# Side-chain swaps in an antibody Fv modelled against toxin CcdB

The target was toxin CcdB from Enterovirga rhinocerotis: MRQFSVCRLKGRSGTLSGRLVVVLQHDLLSDLRTRIVAPLLSLTEADAIGRIAPEVAFGGRRYRLCLYELMTIDISSLSEPSGTVDVHDAVMRGIDQIFAGV

The starting Fv, with heavy (HC) and light (LC) chains each numbered sequentially, was: VH: QVQLQQPGAEVVKPGASVRLSCKASGYTFTKSYMNWVKQRPGQGLEWIGNIDPSDGDTNHNEKFKSKATLTADTSSSTAYMQLSSLTSDDSAVYYCARSAHYELAFDYWGQGTTLTVSS VL: DVQMTQSPASLSVSVGETVTITCRASENIDGDLAWYQQKQGKSPQLLVYAASLLHAGVPSRFSGSGSGTQYSLKINSLQSEDFGSYYCQHYSYDGSTFGSGTKLEIK

Computed backbone of the complex, before any changes:
């Protein structure tokens, strides 16, 4: 499970079951049994815009990567990756805003 | 080419069980869901359920939970649906259909198996 | 459970005409909607997914539109090979509901 992989949640992890998520956790932590993820929501379903919910294209659709809805998920609750997204800088900017207010 | 191969017909007696097969080729079997759909003659489409072959996880339409059991064999890239306690209401065409983990529309379909339940 | 109401149930039209088929969901489905064509004696084939995206190889005379609870499939300049039945579908990882279908007959 690589950083920025797109996976589907398999229904063991609360209200976002069945949603696509992006793995945010760095690959150096890959020995952990959990992954920190954020959901991909439709542009109309997402509650927020801007840096904390950057737009991401995947599979011919556009989403908001909702960084304000971070989750820790057991790796067994994630599907095999469908691919990756190139979101490093957008994620760092959003995380800075969420945690440091900058 | 993505292909989903199903036997054309099955004839069974009321009260019996049958196991329908769907052999996949042309893609990585464990990276997609396999769905099952019922169509009675001259009627519309009814979703039965799906399976994720990577871990055997299944979802069912509530109507079919006790009727259909879904399994998958990754070594043969084959999905199976067992239908139990067959009645004439189970006579239909049964399709398998693939959906990708990331995009859940049914992008490829088998040709269907015509199941006839007759006394 | 999401209910899908599809209309009309049937149409008789001529080659070259434009056809619109509609599908209404009982609740917001956020564009998780597909359209399928089924010719007599054949399996369904995907035409449109995500409400508006054409599946590979589908002619551009087909188009999907809609959002929320209301969706449409449009066939411009109908061809003789377009006759058959059409179904909308709401899909999710743990459920799916098809519309009742529209039979498209060529005059």
């Amino acid at each position: 499970m690589r950083q920025f992989s797109v996976c589907r949640l398999k229904g063991r992890s609360g209200t976002l079951s069945g949603r696509l998520v992006v793995v945010l956790q760095h690959d150096l932590l890959s020995d952990l049994r959990t992954r920190i993820v954020a959901p991909l929501l439709s542009l109309t379903e997402a509650d927020a815009i801007g840096r904390i919910a950057p737009e991401v294209a995947f599979g011919g659709r556009r989403y908001r990567l909702c960084l304000y809805e971070l989750m820790t998920i057991d790796i067994s609750s994630l599907s095999e990756p469908s691919g990756t997204v190139d979101v490093h800088d957008a994620v760092m900017r959003g995380i800075d805003q969420i945690f440091a207010g900058v | 080419q993505v292909q989903l191969q199903q036997p054309g017909a099955e004839v069974v007696k009321p009260g019996a069980s049958v196991r329908l097969s769907c052999k996949a080729s042309g893609y990585t079997f464990t990276k997609s869901y396999m769905n099952w759909v019922k169509q009675r003659p001259g009627q519309g489409l009814e979703w039965i359920g799906n399976i994720d072959p990577s871990d055997g996880d299944t979802n069912h339409n509530e109507k079919f939970k006790s009727k259909a059991t879904l399994t998958a064999d990754t070594s043969s890239s084959t999905a199976y649906m067992q239908l139990s306690s067959l009645t004439s209401d189970d006579s239909a065409v049964y399709y398998c259909a693939r959906s990708a983990h990331y995009e859940l529309a049914f992008d490829y379909w088998g040709q269907g198996t015509t199941l006839t339940v007759s006394s | 459970d999401v209910q899908m109401t599809q209309s009309p149930a049937s149409l008789s039209v001529s080659v070259g005409e434009t056809v619109t088929i509609t599908c209404r969901a009982s609740e917001n489905i956020d564009g998780d909607l597909a359209w399928y064509q089924q010719k007599q004696g054949k399996s369904p084939q995907l035409l449109v997914y995500a409400a508006s995206l054409l599946h590979a190889g589908v002619p551009s005379r087909f188009s999907g539109s809609g959002s929320g609870t209301q969706y449409s499939l449009k066939i411009n300049s109908l061809q003789s090979e377009d006759f058959g039945s059409y179904y909308c579908q709401h899909y999710s990882y743990d459920g799916s509901t098809f519309g009742s279908g529209t039979k498209l007959e060529i005059k």

All structures were computed, as was every verdict on whether a swap helped, harmed or spared binding; nothing was measured.

## The CDR-H3 loop and its flanks

The first mutant combined HC Y102K, HC E103G, HC L104M and LC Y93I, and its predicted binding was far weaker. In the starting design, HC Y102 had made a backbone hydrogen bond to CcdB R8 and lain against CcdB L20, F58, G59 and S82. HC E103 had formed a salt bridge with CcdB R61, while HC L104 and LC Y93 rested on CcdB R8. The mutant could not be placed reliably. Lost aromatic packing and charge pairing were plausible causes, but no single swap could be blamed.

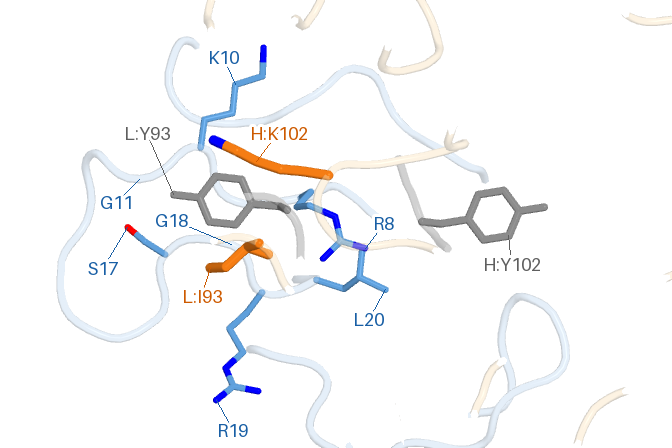
HC Y102K and LC Y93I are laid onto the earlier pose near CcdB R8, G18 and L20, with old side chains gray, new ones orange and target residues blue. Each close-up shows one of several predicted models, with close polar atoms joined by dashes; the description keeps to bonds found in a majority of the models.

HC D57T was predicted to destabilize the complex. The aspartate had only grazed CcdB K10, and threonine kept no lasting contact. The salt bridge between HC D52 and CcdB K10 also disappeared, suggesting that the aspartate helped hold this lysine near the acidic CDR-H2 loop.

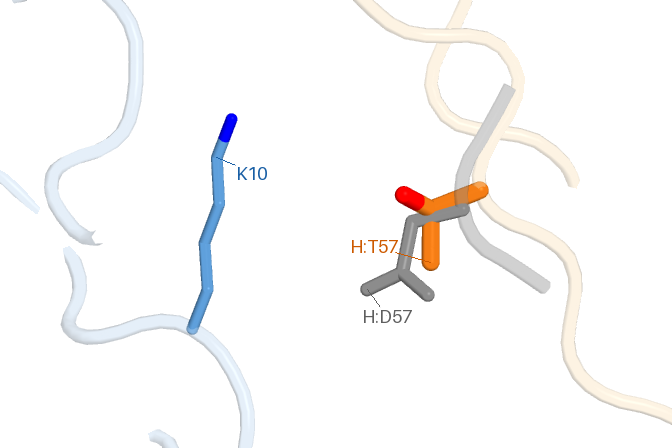
HC D57T is shown beside CcdB K10.

The calculation strongly disfavored LC D32F. The aspartate had formed a salt bridge with CcdB R61, and with phenylalanine no dependable binding mode emerged. A bulky, uncharged ring was presumably a poor partner for the guanidinium group.

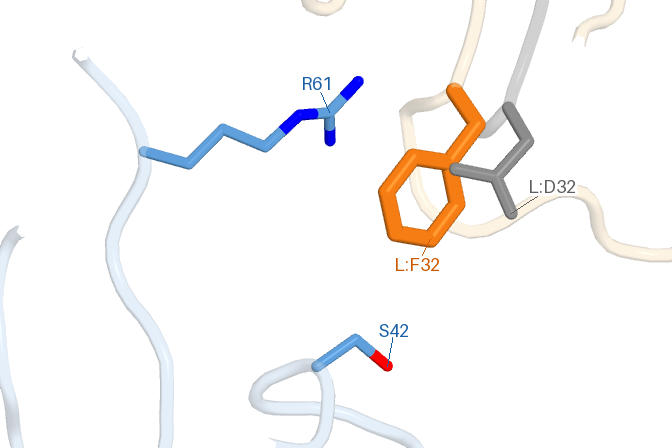
LC D32F is shown with CcdB S42 and R61.

With HC L104A, predicted affinity was much lower. Leucine had leaned on CcdB R8, whereas the alanine mutant had no trustworthy orientation. A methyl group was probably too short to support the long arginine side chain.

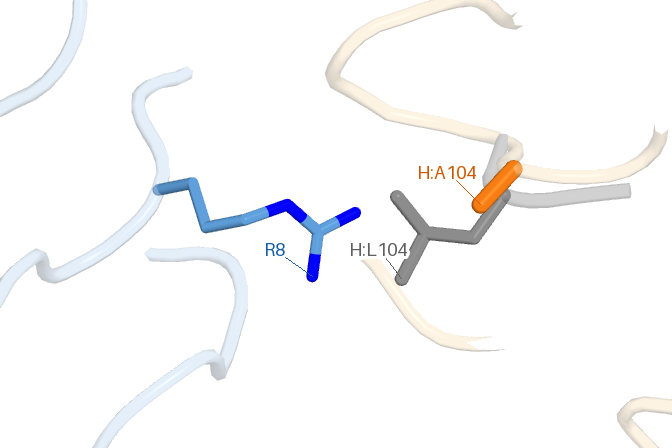
HC L104A is shown next to CcdB R8.

HC L104Y, at the same position, was expected to reduce affinity sharply. Again the leucine contact with CcdB R8 gave way to an uncertain placement. Since both a smaller and a larger residue fared badly, the site appeared to require a close steric fit.

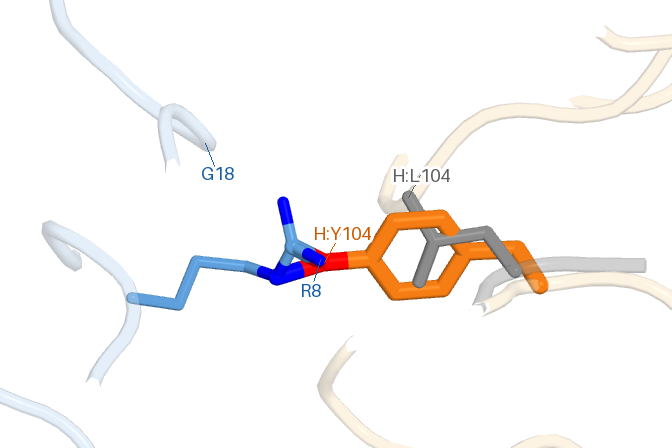
HC L104Y is shown with CcdB R8 and G18.

## CDR-L3 and the CcdB loop from K10 to S17

LC Y93M was predicted to stabilize the complex and became the best design so far. Tyrosine had lain against CcdB R8 and G18; methionine kept these contacts and also reached CcdB K10. Elsewhere, HC S54 met CcdB E80 and HC D57 settled against CcdB K10. The flexible thioether side chain may have adapted well to the aliphatic stems of the basic residues.

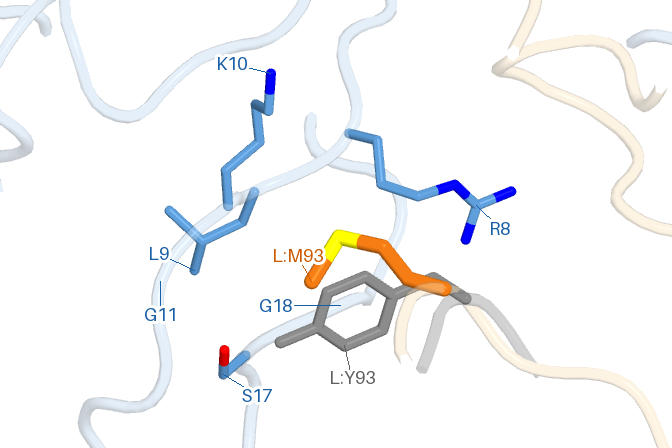
LC Y93M is shown among CcdB R8, K10 and G18.

That design then received HC H101Y, LC G31D, LC D94Y and the reversion LC M93Y, and predicted affinity was higher, so all four were carried forward. LC Y94 hydrogen-bonded to the backbone of CcdB S17, where aspartate had made no persistent contact. The restored LC Y93 left CcdB K10 but bonded to the backbone of CcdB G11. HC Y101 retained the histidine's backbone bond to CcdB R8 and contact with S79, and LC D31, like glycine, only brushed CcdB R61.

Farther away, HC K31 met CcdB E80 and LC L53 met CcdB G60, while the recent HC S54 and D57 contacts and the HC D52 salt bridge were lost. The new bonds to the target backbone may have outweighed these losses, although no swap was tested alone.

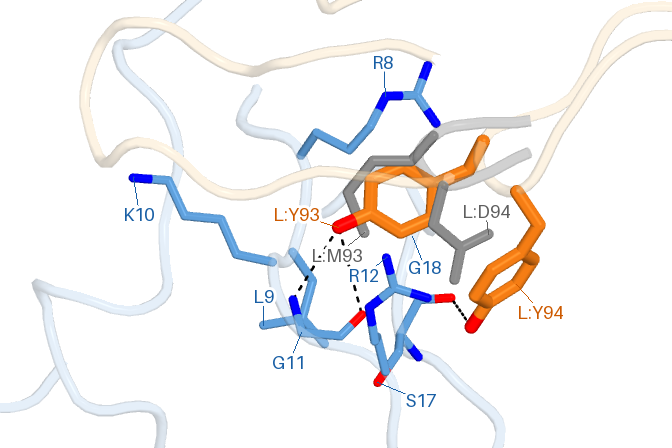
LC M93Y and LC D94Y are shown with CcdB R8, G11, S17 and G18.

## Around CcdB K10 and R61

HC D52R made predicted binding far weaker. In the best design so far, this CDR-H2 aspartate was only marginally in contact with CcdB K10, yet the arginine mutant could not be positioned with confidence. A long cationic side chain beside the lysine probably introduced repulsion or crowding.

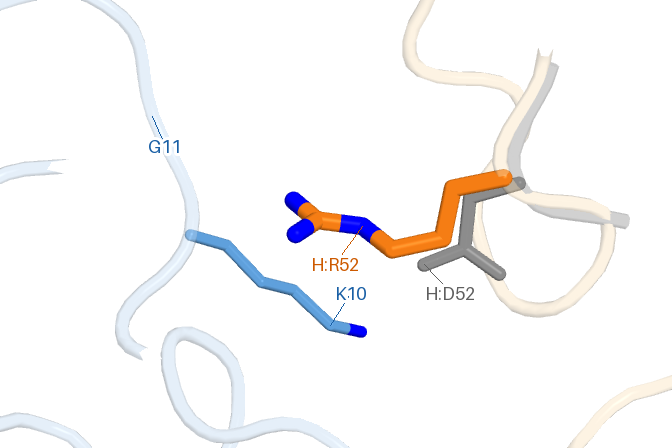
HC D52R is laid onto the earlier pose near CcdB K10 and G11.

Along the same loop, HC D55L was heavily disfavored by the calculation. Leucine still touched CcdB K10 but could not reproduce the aspartate's salt bridge. Nonpolar contact seemed a poor substitute for a polar interaction here.

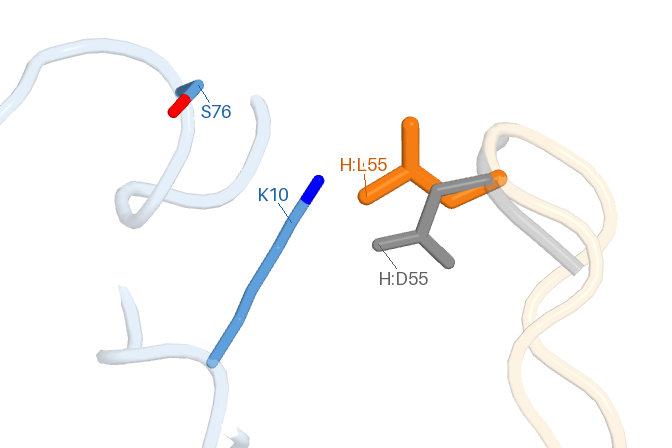
HC D55L is shown with CcdB K10 and S76.

LC A50S, in CDR-L2, was predicted to destabilize the complex severely. Alanine had rested against CcdB R61, and serine preserved that contact while adding a hydrogen bond, so the contacts did not explain the result. Conceivably, the hydroxyl disturbed an arginine already served by HC E103, LC D32 and LC Y91.

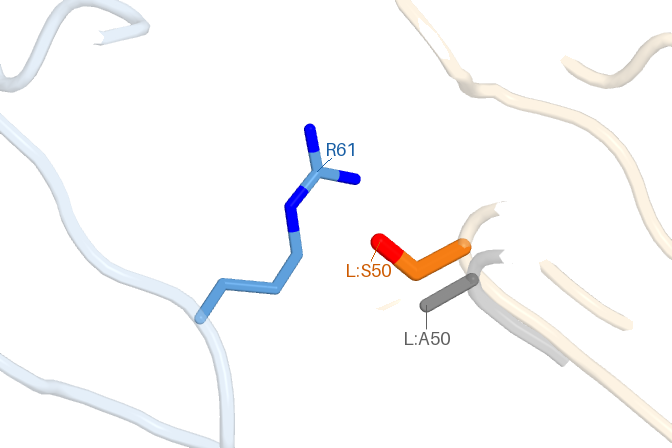
LC A50S is shown beside CcdB R61.

## The patch at CcdB F58 and the heavy-chain loops

HC Y102F was expected to enhance affinity, and the swap was retained. In the preceding design, tyrosine had contacted CcdB F58, G59 and S82. Phenylalanine added CcdB L20 and Y63 and recovered the backbone hydrogen bond to R8, suggesting that the ring sat better in this largely hydrophobic patch without its hydroxyl. HC K31 gained a salt bridge with CcdB E80, and LC Y93 shifted from CcdB R8 to S17. HC D55 lost its salt bridge with CcdB K10, which was therefore apparently dispensable in this setting.

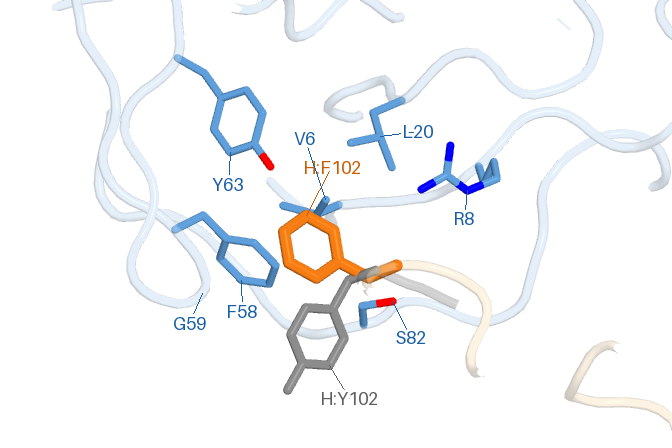
HC Y102F is shown with CcdB R8, L20, F58, G59, Y63 and S82.

HC F106P left predicted affinity essentially unchanged and was not adopted. Neither residue, at the base of CDR-H3, made sustained contact with CcdB, consistent with the neutral result.

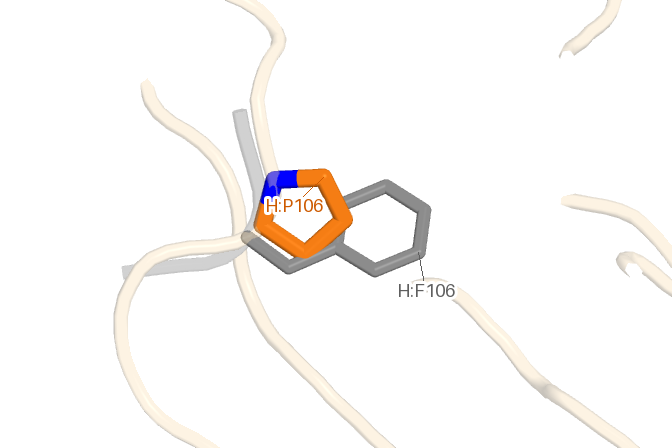
HC F106P is shown with no CcdB residue close enough to be drawn.

Paired in one mutant, HC D57T and HC F106P were favored by the calculation, and both entered the best design so far. HC D57 had merely skimmed CcdB G11, whereas threonine nestled against G11 and R12, and HC D55 gained a backbone hydrogen bond to CcdB R12. Proline remained out of contact. Because it had been neutral alone, threonine was the likelier contributor, although cooperation could not be excluded. HC D57T had been disfavored in the starting design, where the position lay near CcdB K10, so its value seemed to depend on which part of the target loop it faced.

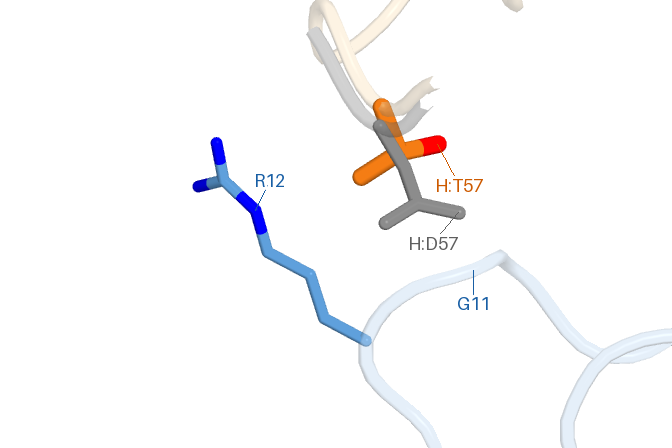
HC D57T is shown with CcdB G11 and R12.

For the mutant carrying HC K31N, HC Y101T, HC F102H and LC A50W, predicted binding was much weaker. No reliable complex was obtained. The swaps removed the HC K31 salt bridge with CcdB E80, the HC Y101 ring beside CcdB S79 and E80, and the phenyl ring on the hydrophobic patch. They also put a large indole where alanine had lightly touched CcdB R61. Any of these could have contributed.

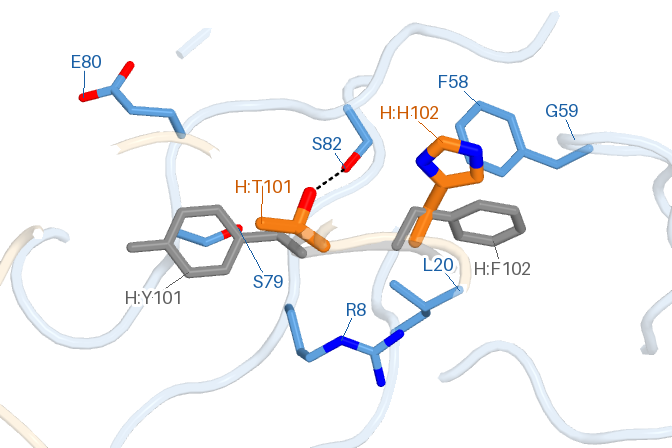
HC F102H and HC Y101T are shown with CcdB R8, L20, F58, S79 and E80.

## Aromatic positions across the interface

Together, HC Y33F, HC D55Q, LC Y91H and LC Y94T were expected to reduce affinity greatly. HC F33 lost the tyrosine's contact with CcdB R8, LC H91 lost the hydrogen bond to CcdB R61, and LC T94 lost the bond to CcdB S17. HC Q55 exchanged the backbone bond with CcdB R12 for contact with K10 and a bond to the S76 backbone, while HC T57 left CcdB G11 and R12. The return of the HC D52 salt bridge and of LC Y93 packing against CcdB R8 apparently did not compensate. The individual effects could not be separated.

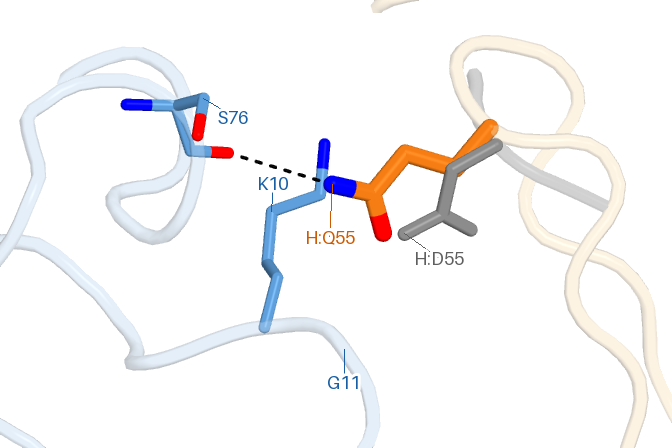
HC D55Q is shown with CcdB K10, G11 and S76.

Predicted affinity was far lower with HC F102W. Tryptophan kept the backbone bond to CcdB R8 and still touched F58 and S82, but lost L20, G59 and Y63. HC D55 returned from CcdB R12 to K10, HC K31 lost its salt bridge, and HC T57 parted from CcdB G11. The indole was probably too large for the patch and displaced the neighboring loops.

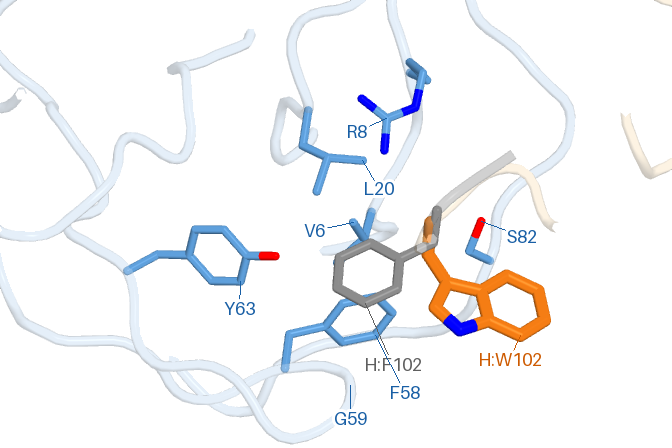
HC F102W is shown with CcdB R8, L20, F58, G59, Y63 and S82.

LC Y94H made little difference to predicted binding, and tyrosine was kept. Histidine scarcely reached CcdB S17, to whose backbone tyrosine had bonded, and HC D55 and T57 lost their contacts with CcdB R12. These interactions thus seemed less important than the structures alone implied.

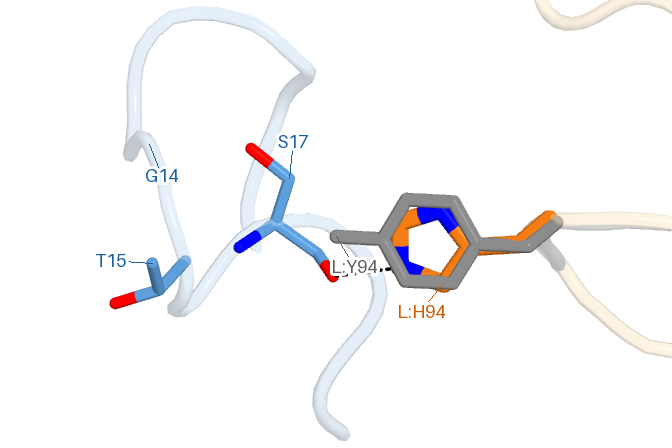
LC Y94H is shown with CcdB G14, T15 and S17.

## The interface as a whole

The best design overall carried HC D57T, H101Y, Y102F and F106P with LC G31D and D94Y, and its predicted binding was far stronger than that of the starting Fv.

Its sequence was: VH: QVQLQQPGAEVVKPGASVRLSCKASGYTFTKSYMNWVKQRPGQGLEWIGNIDPSDGTTNHNEKFKSKATLTADTSSSTAYMQLSSLTSDDSAVYYCARSAYFELAPDYWGQGTTLTVSS VL: DVQMTQSPASLSVSVGETVTITCRASENIDDDLAWYQQKQGKSPQLLVYAASLLHAGVPSRFSGSGSGTQYSLKINSLQSEDFGSYYCQHYSYYGSTFGSGTKLEIK

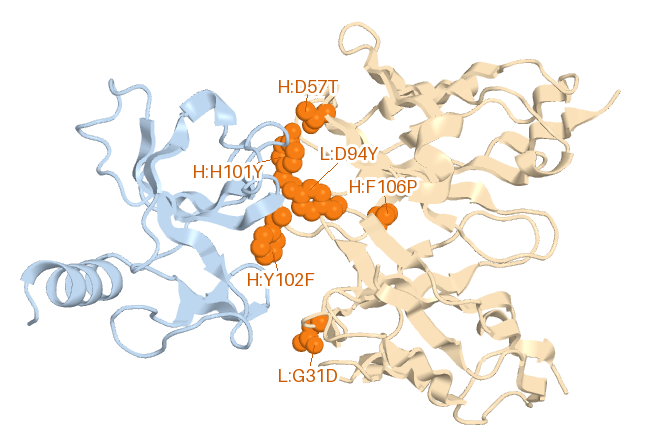
The whole final complex is shown with CcdB pale blue, the Fv pale orange and side chains that differ from the start as orange spheres.

The predictions favored a binder that engaged CcdB R8, CcdB R61 and the hydrophobic patch around CcdB F58. The patch preferred phenylalanine at HC 102 to tyrosine, and much preferred it to tryptophan. CcdB R8 was held by backbone hydrogen bonds from HC 101 and 102 and by packing from HC Y33 and L104, where leucine far outperformed alanine and tyrosine. CcdB R61 was best served by the acids HC E103 and LC D32, a hydrogen bond from LC Y91 and a small nonpolar residue at LC 50.

At the periphery, the favored design offered aspartates at HC 52 and 55, threonine at HC 57 and tyrosines at LC 93 and 94 to the CcdB loop from K10 to S17, and lysine at HC 31 to CcdB E80. The choice at HC 57 depended on context, LC 93 had also accepted methionine, and LC 94 tolerated histidine. The calculations argued against a positive charge at HC 52, hydrophobic replacements for the acids at HC 55 and LC 32, a hydroxyl at LC 50, and marked changes of size at HC 102 and 104.